Side-chain replacements in a nanobody against a Peniophora protein

The target is a DUF6593 domain-containing protein from an unclassified Peniophora.

Target sequence: MPHSKSSMRLTLSTPFLRDTELLDERTNKPVYSVSSSRFGKTTTIERAVEHETEEAETETIGTLHFGSIRSDRIAFREEKEKKVGNDYLCKVAGASEFSRQRSFVAGSGQKYEWRPVEDDWQLWQEGGYGPVAWSSAPSHDWQSGEHLVTSFEVDTHNVRSQDVDEIVVTFVYMQLRQERDIRKY

Starting nanobody, numbered sequentially along the chain: QVQLQESGGGLVQPGGSLRLSCAASGRGDPWEADGWFRQAPGKGREFVASIVWIVGSTDYTDSVKGRFTISRDNAKNTMYLQMNNLKPEDTATYYCARSDFIGVTGSPEGYDHWGQGTQVTVSS

This is the structural model for those sequences.
């Protein structure tokens, strides 16, 4: 009888989300890669395509454009850009003016909401009873002092396969946007 | 909307081998979880094997471990079940199934799409 895991965990190959790989914890294989332009204005998220060949092949699944004056934008694959705040990842109605909560409707039609929890992010579904994806900050168990490991987990029972890439892309955006905002202040 | 079609069943002697195929229509999502189930007459569908494609993780029911191997040809969007050292108790209709979710399960209720089945008969 197979053991159904409650979550799938991705770990970072480097502590810098802007230039890292997201590795499947069980197999230690790269599943996503995140790379950023020289000045950090553009971030590309790629996903592994093939597991049989010696050469790692990837597909671009999202591109993030961070604006100085203009709104941030997200492009999924070759689709038309979405303006953050206007078309996508909108402020949640009824939340405080200082809330960092953002909502979106995935390609599946499922409505999701990113919620900050301390230094982490949680993703909630409309009508859900708990988070369906979440990040983890480095623990105090960093005895070496060399690595900052951030993990990201997805609830395997409540998240449809078609939504996973979009969830990862929006997580990368929420995390990097927060890091940029902290640097300013 | 995905269509699954099994093939490769047949009659084989004890100790023999068969390879089942499950062809899927359209493009697959690498996060999909697929499985093989079997049903003997008068019994419910029993879990046989499962795989999550993007990471290649597999699971098997105890009675087939070491004898059956699940695999995939991504270019053909086809899953396989290699069945070796077949026994009479392996006689069943074999079904492939696909979940809309990323978790694998041993329960038929966790799968959303099913093939029509292929018969495997192991007898002398």
């Amino acid at each position: 009888m197979p053991h159904s895991k409650s979550s799938m965990r991705l770990t970072l190959s480097t502590p810098f989300l802007r230039d890292t790989e997201l590795l499947d914890e069980r197999t230690n294989k790269p599943v996503y890669s995140v790379s950023s332009s020289r000045f950090g204005k553009t971030t590309t998220i790629e996903r592994a395509v093939e597991h049989e060949t010696e050469e790692a092949e990837t597909e671009t699944i999202g591109t993030l454009h961070f604006g100085s004056i203009r709104s941030d934008r997200i492009a999924f694959r070759e689709e038309k850009e979405k303006k953050v705040g206007n078309d996508y990842l909108c402020k949640v109605a009824g939340a405080s003016e200082f809330s960092r909560q953002r909502s979106f409707v995935a390609g599946s039609g499922q409505k999701y909401e990113w919620r900050p929890v301390e230094d982490d992010w949680q993703l909630w579904q409309e009508g859900g009873y708990g988070p369906v994806a979440w990040s983890s900050a480095p623990s105090h168990d960093w005895q070496s002092g060399e690595h900052l490991v951030t993990s990201f987990e997805v609830d395997t029972h409540n998240v449809r396969s078609q939504d996973v890439d979009e969830i990862v892309v929006t997580f990368v955006y929420m995390q990097l946007r927060q890091e940029r905002d902290i640097r300013k202040y | 909307q995905v269509q699954l079609q099994e093939s490769g069943g047949g009659l084989v002697q004890p100790g023999g081998s068969l390879r089942l195929s499950c062809a899927a229509s359209g493009r697959g999502d690498p996060w999909e979880a697929d499985g093989w189930f079997r049903q003997a007459p008068g019994k419910g569908r029993e879990f046989v094997a499962s795989i999550v494609w993007i990471v290649g993780s597999t699971d098997y029911t105890d009675s087939v471990k070491g004898r059956f191997t699940i695999s995939r040809d991504n270019a053909k969007n086809t899953m396989y079940l290699q069945m070796n050292n077949l026994k009479p108790e392996d006689t069943a209709t074999y079904y492939c199934a696909r979940s809309d979710f990323i978790g694998v399960t041993g329960s038929p209720e966790g799968y959303d799409h099913w093939g029509q089945g292929t018969q495997v008969t192991v007898s002398s």

Every structure and effect described here comes from computational prediction rather than measurement.

The first trial makes three replacements in the nanobody: Asp29Glu in CDR1, Asp59Leu in CDR2 and Ile102Asn in CDR3. Asp29 grazes the target's Ser161 and Gln162, Asp59 rests on its Pro2, and Ile102 sits among its Met8, Val154, Thr156, Ser161 and Val164. The variant ranks far worse, so the starting sequence remains our working design. No reliable pose emerges. A polar amide in the largely nonpolar surroundings of Ile102 is a plausible cause, though we cannot separate the three changes.

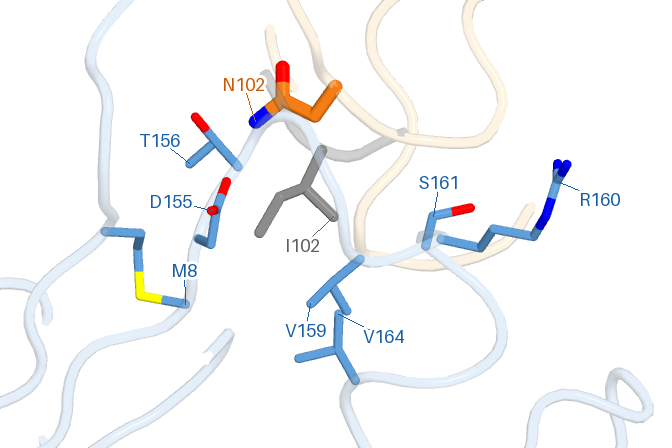
Ile102Asn laid onto the earlier design's pose, with the old side chain gray, the new one orange, and target residues including Met8, Thr156 and Val164 blue. The close-ups each come from a single predicted structure, whose polar contacts are dashed; the description keeps to bonds found in a majority of the models.

The next trial combines Asp29Ser, Ser57Leu and Gly106Arg, one in each CDR. The old residues make only glancing contact: Asp29 with target Ser161 and Gln162, Ser57 with target Arg26, and Gly106 with target Pro2. This combination ranks better and becomes the working design.

Ser29 hydrogen-bonds to the backbone of target Ser161, Leu57 lies against target Arg26, and Arg106 finds no steady partner. Elsewhere, the binder's Trp53 and Arg72 engage target Glu50, the latter through a salt bridge, and its Val55 reaches target Thr27, while contacts with target Pro2 and Ser4 disappear. The new interactions may outweigh those lost, but no single replacement can take the credit.

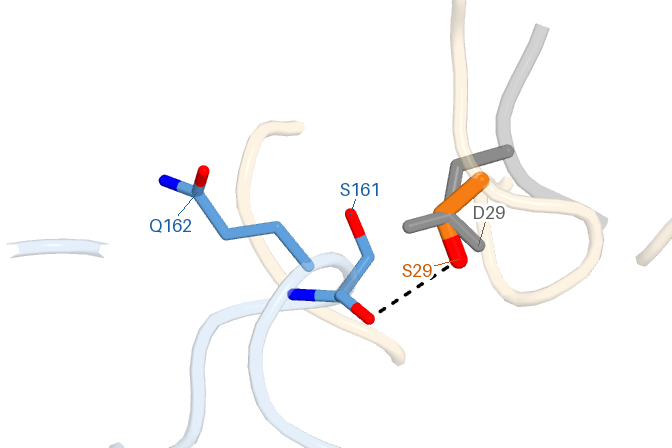
Asp29Ser beside target Ser161 and Gln162.

Now consider Trp31Tyr in CDR1. The tryptophan nestles among the target's Met8, Val31, Tyr32, Ser161 and Val164, and hydrogen-bonds to that Tyr32. The replacement is computed to be strongly unfavorable. Tyrosine keeps these partners and even adds target Arg47, although binder Ile54 loses target Val31 and binder Asn74 loses a hydrogen bond to target Glu50. The smaller ring probably fills this site less well than the indole.

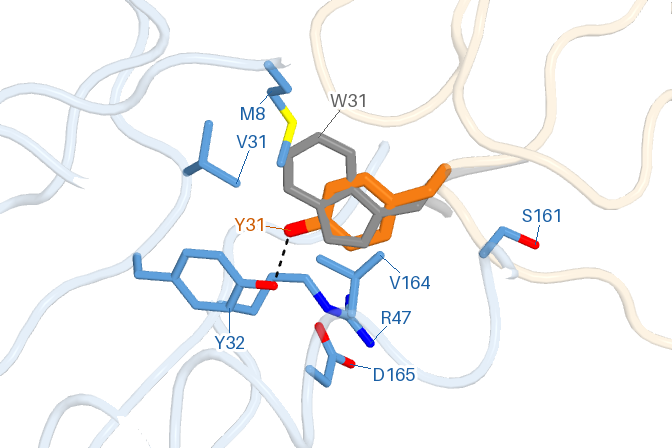
Trp31Tyr among target residues including Met8, Val31, Tyr32 and Val164.

Asp100Lys reverses a charge in CDR3, where the aspartate forms a salt bridge with target Arg160 and a main-chain hydrogen bond with target Ser161. The result ranks worse than the working design. The main-chain bond survives, but lysine puts a positive charge beside the arginine, so repulsion likely takes the place of attraction.

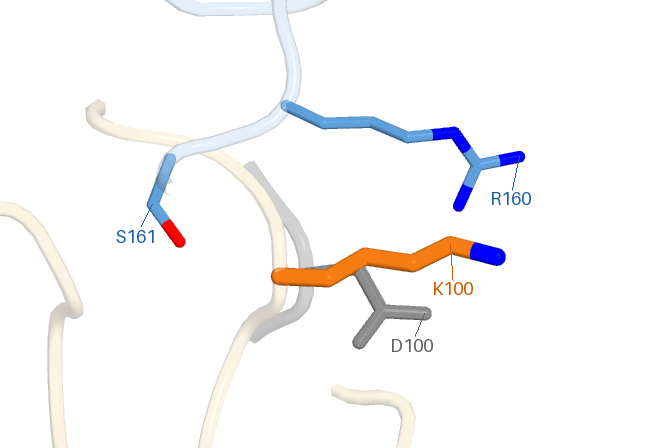
Asp100Lys with target Arg160 and Ser161.

Glu32Asp shortens a CDR1 side chain that only brushes target Ser161. The ranking is essentially unchanged, and the working design keeps glutamate. Aspartate does form a hydrogen bond to that serine, but such a bond may gain little over one made with water.

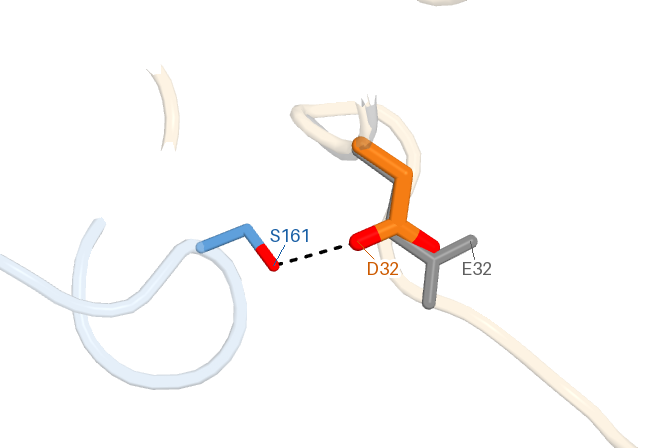
Glu32Asp next to target Ser161.

With Ile102Leu, we exchange one isomer for another. The isoleucine touches the target's Met8, Val154, Thr156, Ser161 and Val164, and shares a backbone hydrogen bond with that Thr156. Leucine is computed to be unfavorable. It loses both the methionine contact and the backbone bond, which suggests that this site is sensitive to where a side chain branches, even when size and hydrophobicity hardly change.

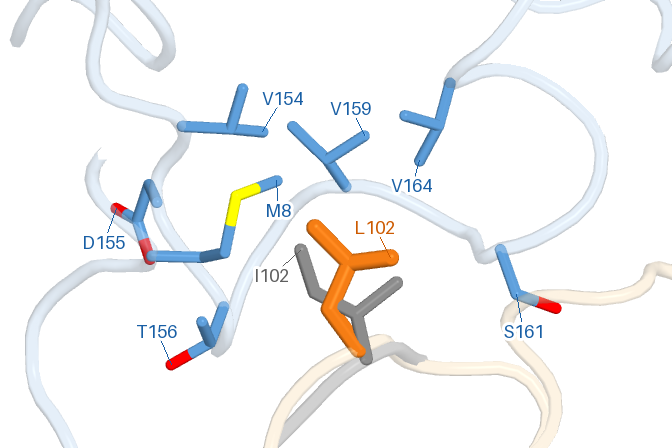
Ile102Leu among target residues including Met8, Val154, Thr156 and Val164.

The following trial joins Trp31Ser, Glu32Leu and Phe101Tyr. Trp31 occupies the site around target Tyr32, Glu32 skims target Ser161, and Phe101 in CDR3 lies along the target loop from His157 to Arg160. Together they rank far worse, and the nanobody cannot be placed with confidence. Since even tyrosine is a poor substitute at position 31, losing the ring altogether is a likely contributor, though the other replacements may also matter.

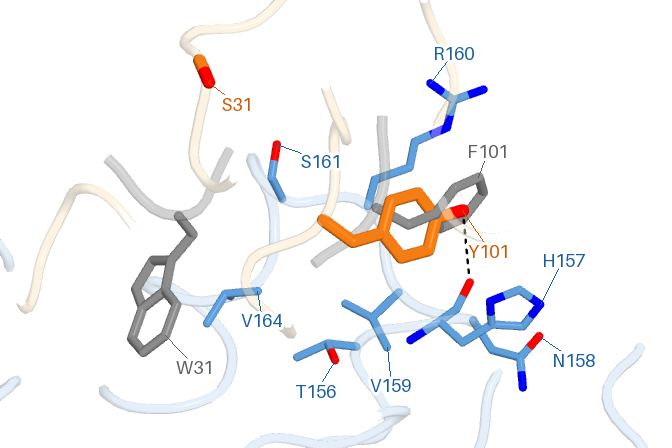
Phe101Tyr and Trp31Ser, with target Thr156 through Ser161 and Val164.

Turning to CDR2, Ile54Thr alters a residue that leans on target Val31 and Arg47, both in strands. This trial ranks worse. Thr54 has a backbone hydrogen bond to target His51 but lacks the earlier packing. Binder Val55 also loses its backbone bond to target Lys29, and binder Arg72 its salt bridge to target Glu50. Threonine may be too small and polar to hold this region in place.

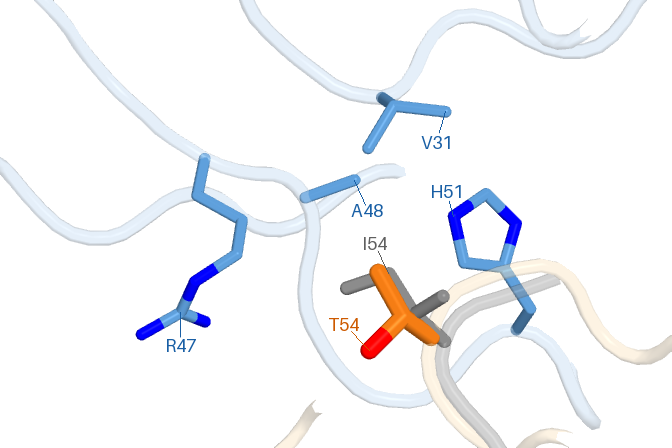
Ile54Thr with target Val31, Arg47, Ala48 and His51.

Ser29Thr adds a methyl group to the serine that touches target Ser161 and hydrogen-bonds to its backbone. The effect is computed to be about neutral, and serine stays. Threonine lacks the bond and only grazes target Ser161 and Gln162, so that bond alone does not seem decisive.

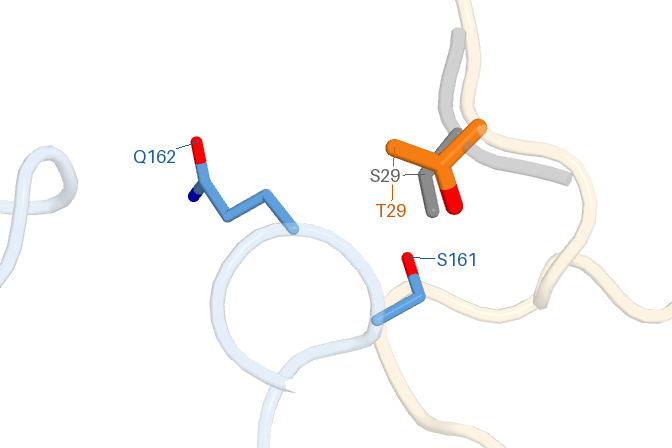
Ser29Thr beside target Ser161 and Gln162.

Next come Ser29Val, Leu57Asp and Asp100Glu together. In the working design, Ser29 bonds to target Ser161, Leu57 rests on target Arg26, and Asp100 pairs with target Arg160. The set is computed to be strongly unfavorable. Yet Asp57 gains a salt bridge to its arginine, Glu100 retains one, and Val29 contacts target Ser161 and Gln162, though without the hydrogen bond. Meanwhile, binder Val55 loses target Thr27 and Lys29, and binder Ile102 loses target Met8. Charge pairing apparently cannot make up for a poorer fit elsewhere.

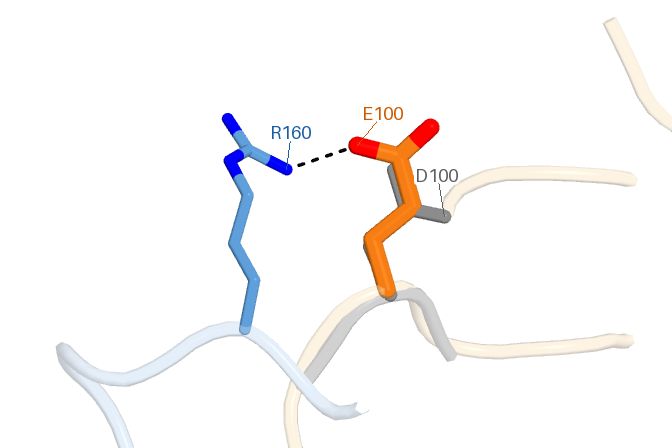
Asp100Glu with target Arg160.

Another trial brings Val52Ile in CDR2 together with Asp100Tyr and Phe101Leu. Val52 just reaches target Arg26, Asp100 has its salt bridge, and Phe101 covers target His157 through Arg160. The variant ranks far worse. Ile52 remains peripheral, Tyr100 keeps backbone bonding to target Ser161 but has no salt bridge, and Leu101 touches only target His157. Binder Gly103 also loses its backbone bond to target Thr156, and binder Trp53 its contact with target Glu50. The reduced contact between CDR3 and the target loop is the likeliest explanation.

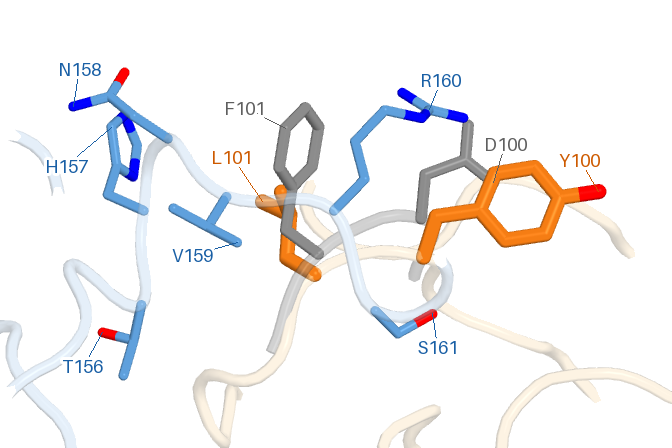
Phe101Leu and Asp100Tyr along target Thr156 through Ser161.

Ser29Asn puts an amide where the serine hydroxyl meets the backbone of target Ser161. It ranks better, and Asn29 is carried into the working design. Asparagine touches the same residue and also hydrogen-bonds to its backbone, so the contacts alone do not explain the gain.

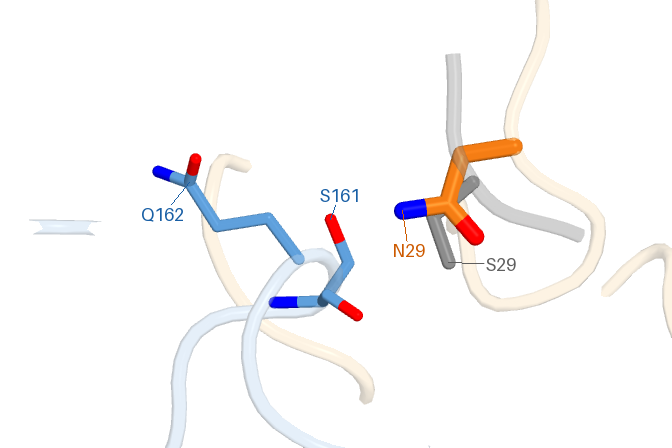
Ser29Asn beside target Ser161 and Gln162.

Glu32Phe introduces an aromatic ring where glutamate makes slight contact with target Ser161. This replacement is computed to be strongly unfavorable. The ring settles against that serine, and binder Asn74 gains a hydrogen bond to the backbone of target Glu50. Neither accounts for the decline. Since aspartate is tolerated here, the added bulk or the lost charge may be responsible.

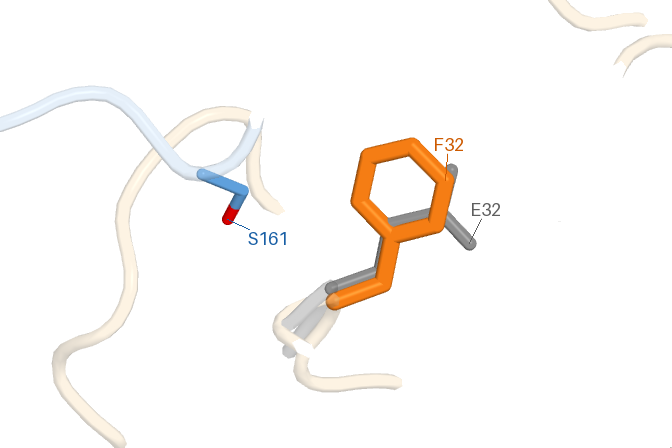
Glu32Phe next to target Ser161.

We then take Pro30Gly, Phe101Thr and Ile102Trp as a group. Pro30 in CDR1 rests on target Arg47, Phe101 follows the target loop from His157, and Ile102 fills the site by target Met8 and Val154. The design ranks far worse, with no dependable pose to inspect. Glycine could loosen CDR1, threonine offers less surface than phenylalanine, and tryptophan may overfill its site, but their separate effects are unknown.

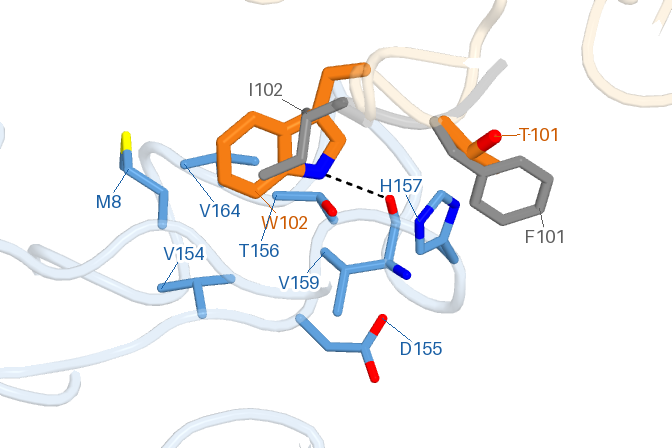
Ile102Trp and Phe101Thr, with target residues including Met8, Val154, His157 and Val159.

Ile54Tyr enlarges a side chain that now contacts target Val31, Arg47 and Ala48. Against the working design, it ranks far worse. Tyrosine leaves those partners for target Met8, binder Trp31 picks up target Arg47, and binder Val55 loses its backbone bond to target Lys29. Taken with the threonine result, this suggests a site suited to a medium-sized aliphatic group.

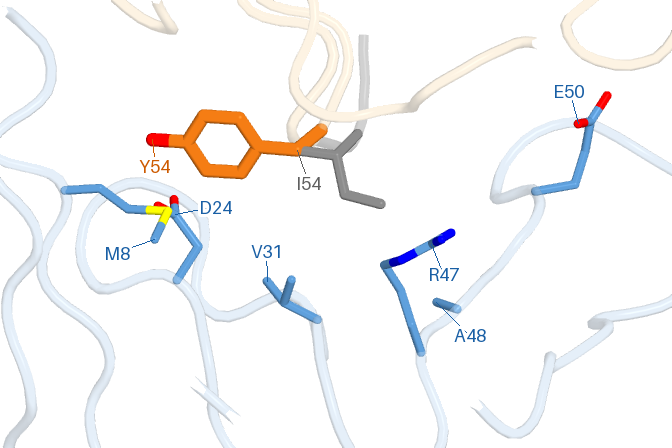
Ile54Tyr among target residues including Met8, Val31, Arg47 and Ala48.

Gly103Ala adds a methyl group to a CDR3 residue whose main chain hydrogen-bonds to that of target Thr156. The ranking stays about level, and glycine is retained. Alanine preserves the bond and adds contact with target Thr156 and His157, so there appears to be room for it but little benefit.

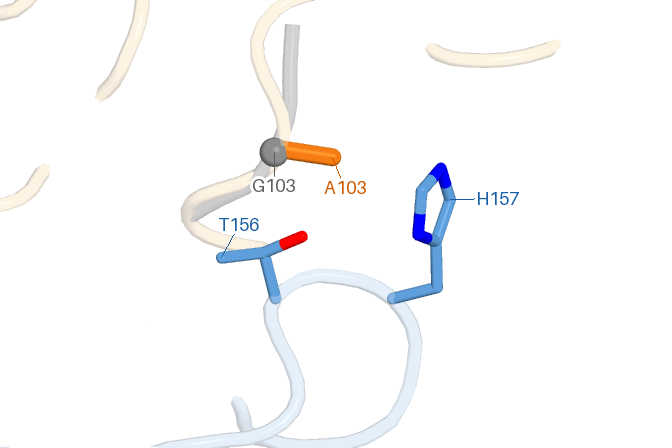
Gly103Ala with target Thr156 and His157.

The best design overall carries Asp29Asn, Ser57Leu and Gly106Arg. It ranks far better than the starting nanobody, and its interface is predicted with confidence.

Final sequence: QVQLQESGGGLVQPGGSLRLSCAASGRGNPWEADGWFRQAPGKGREFVASIVWIVGLTDYTDSVKGRFTISRDNAKNTMYLQMNNLKPEDTATYYCARSDFIGVTRSPEGYDHWGQGTQVTVSS

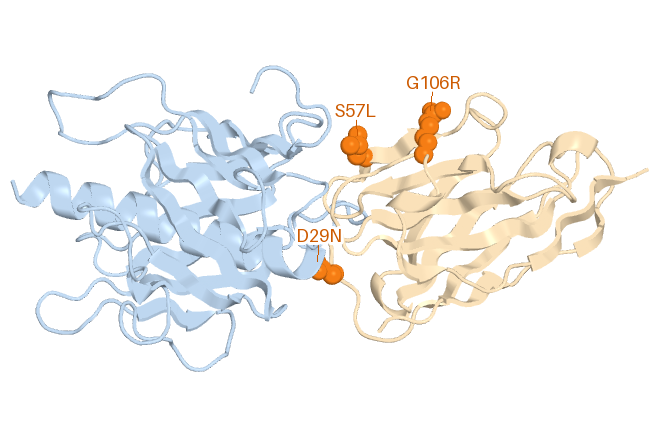
The whole final complex, with the target pale blue, the binder pale orange, and side chains that differ from the start as orange spheres.

So what does this target want from a binder? The predictions favor closely fitted hydrophobic side chains: Trp31 by target Met8, Val31 and Tyr32, Ile54 against target Val31 and Arg47, and Ile102 among target Met8, Val154 and Val164. They favor Asp100 opposite target Arg160, with CDR3 backbone bonds to target Ser161 and Thr156, and asparagine at position 29 beside target Ser161. Phe101 along the target loop and Leu57 on target Arg26 also belong to the favored design, although both were varied only alongside other replacements.

The predictions tolerate Asp32 and Ala103 in the binder. They argue against a smaller ring at position 31, phenylalanine at 32, a small polar or large aromatic residue at 54, a positive charge at 100, and even altered branching at 102. An extra contact is not enough to earn a better ranking, and they favor keeping the fit of the central side chains intact.